Scientist: The target is RuvA, a subunit of the Holliday junction branch migration complex, from Bacteroidota.

Target sequence: MYYFLEGTVEYLQPTQCVLNVNGVGWQLQISVFTFEKLVVGQKFRLFTHLIVREDAHVLYGFLSESEREIFQQLISVSGVGANTARLILSHLRVDELVEVIASGNVNRLKAVKGIGAKTAERLIIDLRDKVASITENYAVKSTTSNTKAAKDALSALEVLGYPRPVASKVVDKIVQENPFLDVESIIKLALKNL

Starting nanobody, numbered sequentially along the chain: QVQLVESGGGLVQAGGSLRLSCAASGSISRMAAMGWYRQAPGKQRELVAAIATRGFEKYADSVKGRFTLSRDNAKNTVYLQMNSLKPEDTAVYYCNVAGAREYWGQGTQVTVSS

Predicted structure:
Amino acid sequence: MYYFLEGTVEYLQPTQCVLNVNGVGWQLQISVFTFEKLVVGQKFRLFTHLIVREDAHVLYGFLSESEREIFQQLISVSGVGANTARLILSHLRVDELVEVIASGNVNRLKAVKGIGAKTAERLIIDLRDKVASITENYAVKSTTSNTKAAKDALSALEVLGYPRPVASKVVDKIVQENPFLDVESIIKLALKNL
Amino acid sequence: QVQLVESGGGLVQAGGSLRLSCAASGSISRMAAMGWYRQAPGKQRELVAAIATRGFEKYADSVKGRFTLSRDNAKNTVYLQMNSLKPEDTAVYYCNVAGAREYWGQGTQVTVSS
């Protein structure tokens, strides 16, 4: 029904925003990564997906058509509702999600609230070919992922002179407790515990 | 359920400093974002500062350079250091945690006298 809304950001929270479109305030559910890019008082175009429930109409907003299509694929999987899909896209950037699905990384998906082992396996099986195809032409260049970030942090700690067995143990604990930290954050926390 | 307890509000002279803290009960250290909002009398609640997943920080333009967020994951606590306070910073300050569900504290009053 609504393909996009273009307007000025009136209110902004990590989970939602309001776009003022010619005096009409539209409430949109958003990912945390979308929240990071939106600025109150500035104009944005958000691509939308409408969820019609018995008691509500809920619009979800995306900065790109490919992110919206990935959201639509996520909610097509049994056990994945719209809010769970928003959470997936709040914990994994699009390129990270493609990598997680392609590599079959069940544990990275389970870190998202509402996703158990069965649902994570269904996500991987159902979406493996679909999400790579969607993002093929516009893949996000961000390479920060749990596995890559942990490997890079461990390498940096070795360069700083820490033994790999000690550094690996600390990094593994940090990543287990904070599965989406970037390399710099992992290193900072590791240095506090070494 | 998650409970948020704010503290550190009070009365301060213009140019002074306050440090707000928000302690969260339960397992929310992996929540997507934590932050502070404020509401002055007769105005709508506005974002003051938030720390999002992976440490991205966002500040309202009116507080940039004066307010600093920090987070202690071991204590499930977010702090707002407020320096160079102005009378227009007078408001009720609310802690917010946004993830699968959104949680709000009861608010703490900050009053900046001229």

All structures and binding effects discussed here are computed predictions, not measurements.

What happens with R54->K/A100->W, in the binder's CDR2 and CDR3?

Colleague: That is a large predicted loss, with no reliable binding pose. In the starting design, R54 rests against target F33, hydrogen-bonds to the H91 backbone and forms a salt bridge with E96, while A100 nestles against target L87 and K113. Lysine may not reproduce arginine's bonds, or tryptophan may be too bulky, but the effects can't be separated.

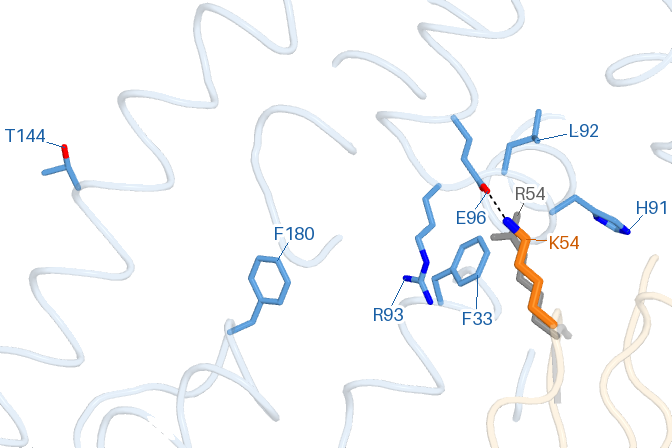
R54->K near target F33, H91 and E96, with the old side chain gray, the new one orange and target residues blue. These views use one predicted model apiece and draw its polar contacts as dashes; only those that persist from model to model count as bonds in the text.

Scientist: What about A52->T, in CDR2?

Colleague: The modelled interface improves, and this variant becomes the template. Alanine only touches target E36. Threonine hydrogen-bonds to it and also contacts V32 and F35 on the same helix, while binder A32 and A33 now reach V32 too. A small side chain offering both a hydroxyl and a methyl seems to suit this partly acidic, partly hydrophobic patch.

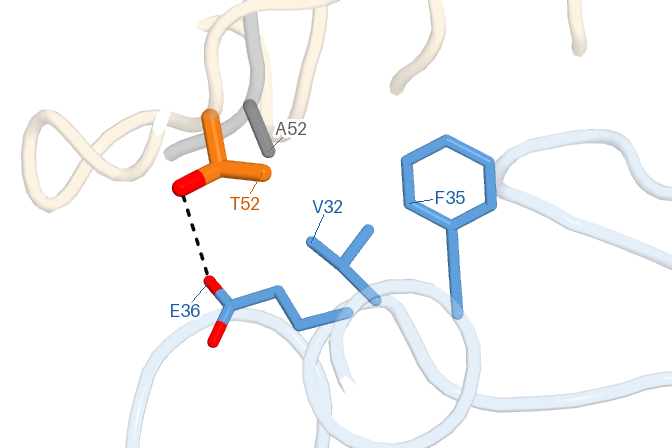
A52->T beside target V32, F35 and E36.

Scientist: And R30->K/E102->M, in CDR1 and CDR3?

Colleague: It ranks far worse. Binder position 30 only grazes the target with either residue. E102, however, hydrogen-bonds to target Q13 and T15, including the T15 backbone, and methionine keeps only packing there. Losing those bonds is the likelier cause, though the pair doesn't isolate it.

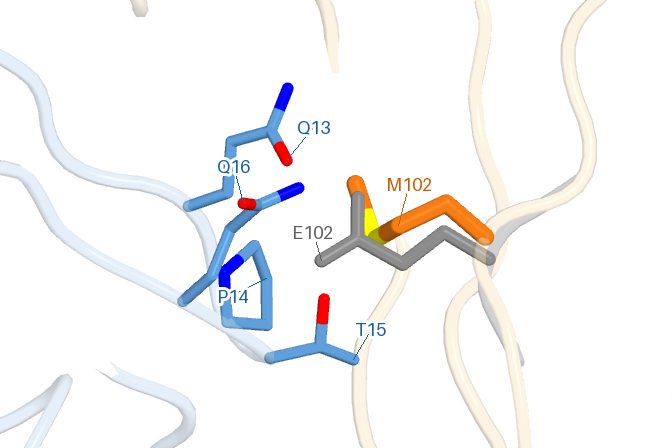
E102->M beside target Q13, P14 and T15.

Scientist: Does F56->Y in CDR2 make a difference?

Colleague: The ranking is essentially unchanged, so the template stays. Either ring lies against target E36, and the added hydroxyl finds no hydrogen-bond partner on the target.

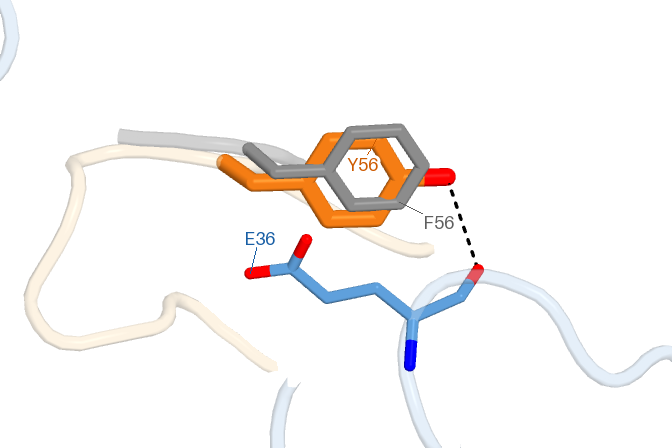
F56->Y next to target E36.

Scientist: How does R54->Y/F56->S fare?

Colleague: It comes out about level and isn't carried forward. Tyrosine keeps arginine's contact with target F33 and its bond to the H91 backbone. It gives up the E96 salt bridge but also removes a positive charge near target R93, so the effects may offset. Serine hardly reaches E36, which suggests that a ring at binder position 56 is dispensable here.

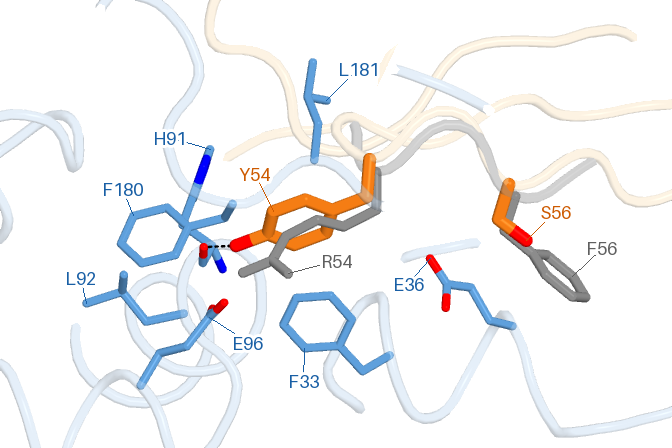
R54->Y/F56->S with target F33, E36, H91 and E96.

Scientist: What does E102->Q do by itself?

Colleague: The variant is expected to be a much weaker binder. Glutamine still hydrogen-bonds to target Q13 and T15, but loses the bond to the T15 backbone and the packing against Q13. Glutamate accepts hydrogen bonds through both carboxylate oxygens, and an amide of similar shape apparently can't stand in for it.

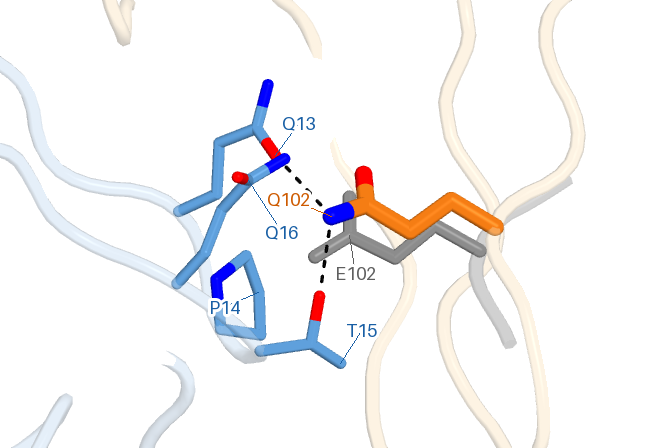
E102->Q beside target Q13, P14 and T15.

Scientist: Suppose the substitutions are T52->A/F56->N.

Colleague: The modelled interface deteriorates sharply. Alanine gives up threonine's hydrogen bond to target E36 and its contacts with V32 and F35. Asparagine at binder position 56 forms its own bond to E36, yet the variant still falls short. The reversal at 52 probably contributes, since threonine outranks alanine when that is the only difference.

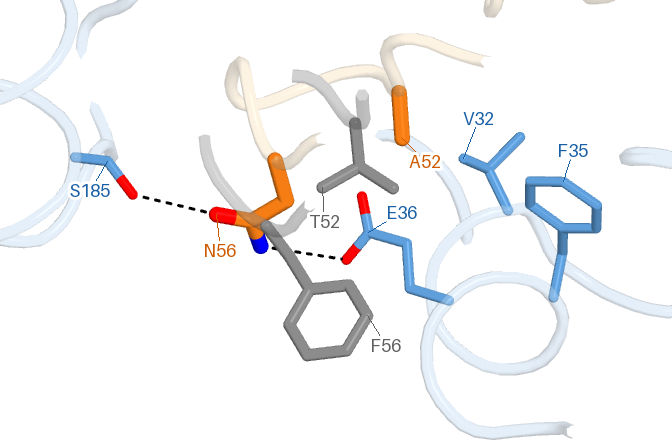
T52->A/F56->N with target V32, F35 and E36.

Scientist: And T52->K?

Colleague: A large loss is predicted, and the binder finds no dependable pose. Lysine might seem a natural partner for target E36, but threonine sits close against V32, F35 and E36, and a long charged chain probably has no room there.

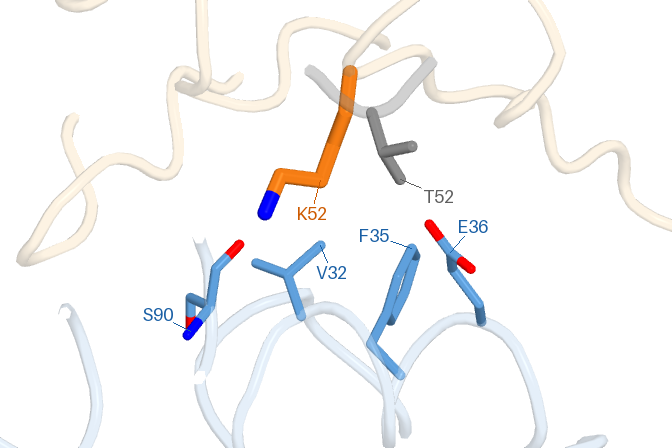
T52->K, laid onto the earlier design's pose, with target V32, F35 and E36.

Scientist: What comes of A32->L/A100->D, in CDR1 and CDR3?

Colleague: This is a predicted gain, and both substitutions join T52 in the template. Where alanine touches only target V32, leucine also reaches S90 and H91, plausibly filling space between helices. Aspartate keeps the binder's backbone hydrogen bonds to target N83 and R86 and adds packing and a salt bridge with K113. Binder R30 also engages, bonding to the target backbone at K110 and V112. Neither substitution can take the credit alone.

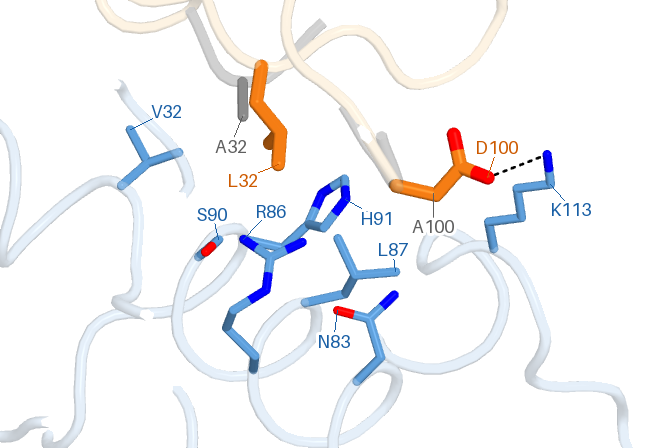
A32->L/A100->D with target V32, S90, H91 and K113, the earlier binder laid onto the new pose.

Scientist: Where does R30->Y/T52->S land?

Colleague: About even with the template, which stays. Tyrosine loses arginine's bonds to the target backbone but still lies against V112 and K113. Serine loses the contact with target V32 and keeps the hydrogen bond to E36. I infer that a small hydroxyl side chain supplies most of what binder position 52 needs.

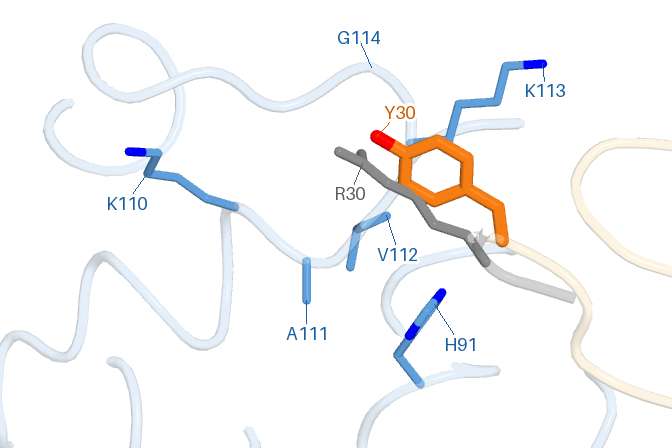
R30->Y near target K110, V112 and K113.

Scientist: What does E102->Q do on this template?

Colleague: It ranks worse, though less severely than before. Glutamine packs against target Q13 and T15 and still bonds to T15, but the hydrogen bonds to Q13 and the T15 backbone disappear. That backbone bond is lost on both templates, which supports a specific role for the carboxylate.

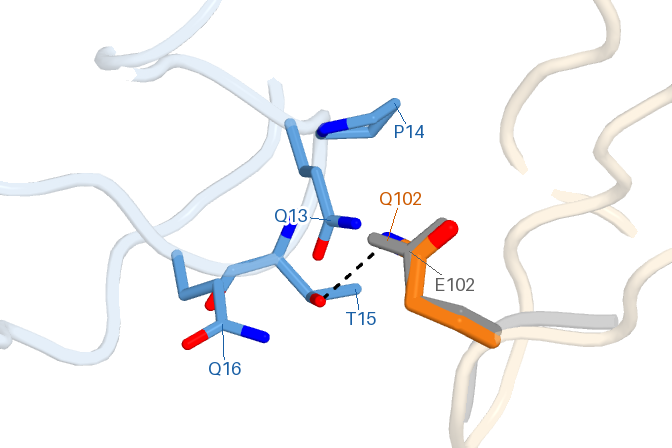
E102->Q with target Q13, P14 and T15.

Scientist: How about R54->Y/N96->Y, the latter in CDR3?

Colleague: The modelled interface deteriorates. Y54 contacts target F33 and H91 but lacks the E96 salt bridge. Binder N96 merely brushes target P14, whereas tyrosine presses against Q13 and P14. Meanwhile, the backbone of binder D100 loses its bonds to target N83 and R86. Since Y54 is tolerated in an earlier pairing, the ring at 96 may be displacing CDR3, but that remains an inference.

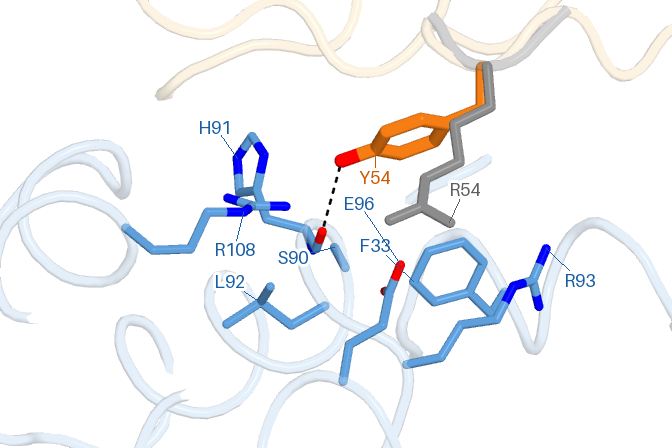
R54->Y near target F33, H91 and E96.

Scientist: And L32->M/A98->S, in CDR1 and CDR3?

Colleague: That variant is expected to be a weaker binder. Methionine meets the same target residues as leucine, V32, S90 and H91, and serine touches P14 as alanine does, so the direct contacts don't explain it. Hydrogen bonds vanish elsewhere, from binder R30, D100 and E102 to target V112, R86 and Q13 respectively, perhaps reflecting a small shift in fit.

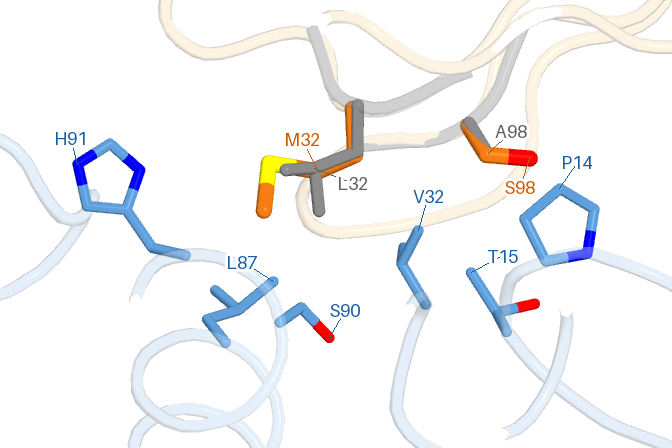
L32->M/A98->S with target P14, V32, S90 and H91.

Scientist: What is the effect of R54->V?

Colleague: A predicted loss. Valine only skims target E36, forfeiting arginine's contacts with F33, the H91 backbone and E96. Removing the positive charge near target R93 and R108 doesn't make up for that. The position seems to need reach and a hydrogen-bonding tip, which arginine and tyrosine both have.

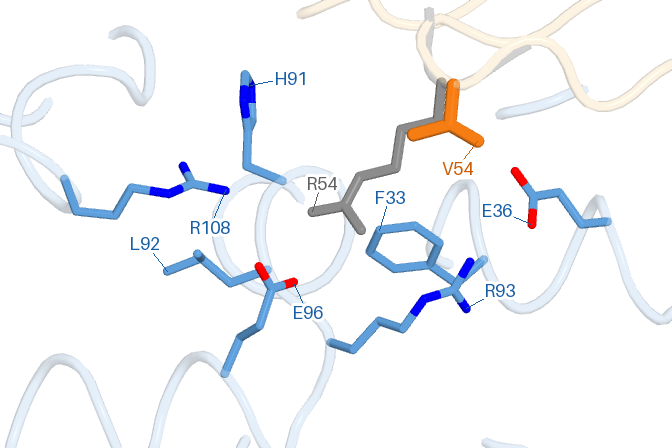
R54->V with target F33, E36, H91 and E96.

Scientist: And T52->N?

Colleague: It ranks far worse. Asparagine still hydrogen-bonds to target E36 but no longer packs against it or V32, and binder R30 loses its contacts with target K110, A111 and V112. Serine also lacks that packing and is tolerated alongside Y30, so lost packing is an incomplete explanation. The larger amide may push the binder out of position.

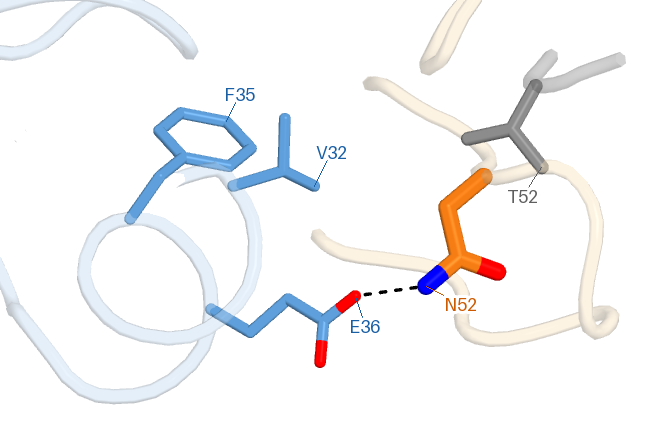
T52->N beside target V32, F35 and E36.

Scientist: What happens with L32->E/D100->G?

Colleague: The modelled interface deteriorates. Glutamate gains a salt bridge with target R86 and a hydrogen bond to S90, and it touches V32 and L87, but loses leucine's contact with H91. Glycine gives up the K113 salt bridge and the backbone bond to R86. Burying a charge at binder position 32 could be costly, as could loosening CDR3, and either might outweigh the new bonds.

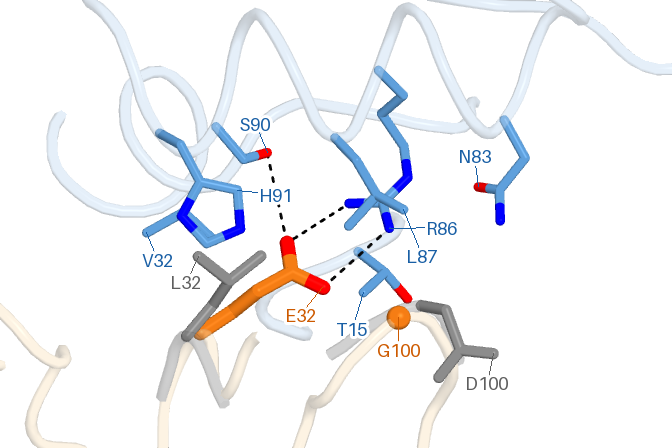
L32->E/D100->G with target V32, R86, S90 and H91.

Scientist: What about Y59->W, in CDR2?

Colleague: There is no appreciable predicted change, and the template stays. Neither ring makes lasting contact with the target, so the extra aromatic surface has nothing to engage.

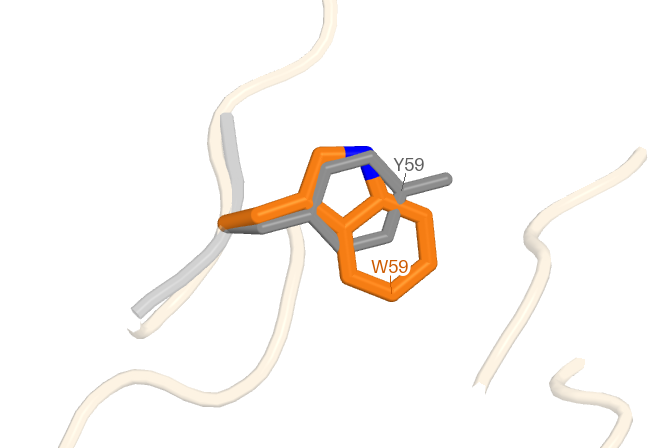
Y59->W, with no target residue close enough to be drawn.

Scientist: Which design is best overall?

Colleague: The template carrying A32->L/A52->T/A100->D. It ranks far better than the starting nanobody, and its interface is predicted with confidence.

Its sequence is: QVQLVESGGGLVQAGGSLRLSCAASGSISRMLAMGWYRQAPGKQRELVAAITTRGFEKYADSVKGRFTLSRDNAKNTVYLQMNSLKPEDTAVYYCNVAGDREYWGQGTQVTVSS

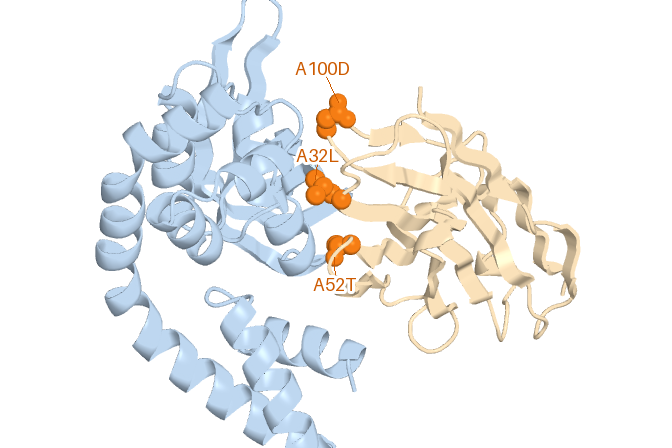
The final complex, with the target pale blue, the binder pale orange and side chains that differ from the start as orange spheres.

Scientist: So what does this target want from a binder?

Colleague: The predictions favor a small hydroxyl side chain, threonine or perhaps serine, at binder position 52 against target V32 and E36, and glutamate at 102 bonding to target Q13 and T15. They favor leucine at 32, against target V32, S90 and H91, together with aspartate at 100 opposite K113, although that gain belongs to the pair. Position 54 suits a long hydrogen-bonding residue reaching target F33 and H91, with arginine also pairing with E96.

Around these, binder R30 holds the target backbone at K110 and V112. Binder L47, A50 and K58 cover target F35, A33 and A98 meet P14, and the framework's Y37 and W104 lie against Q13. Apart from 30 and 98, which change only in pairs, these supporting positions are untested. Positions 56 and 59 look more permissive.

The predictions argue against lysine, asparagine or a return to alanine at 52, against neutralizing E102, and against a short hydrophobic residue at 54. More tentatively, because they appear only in pairs, they disfavor bulky rings at 96 and 100 and a negative charge at 32.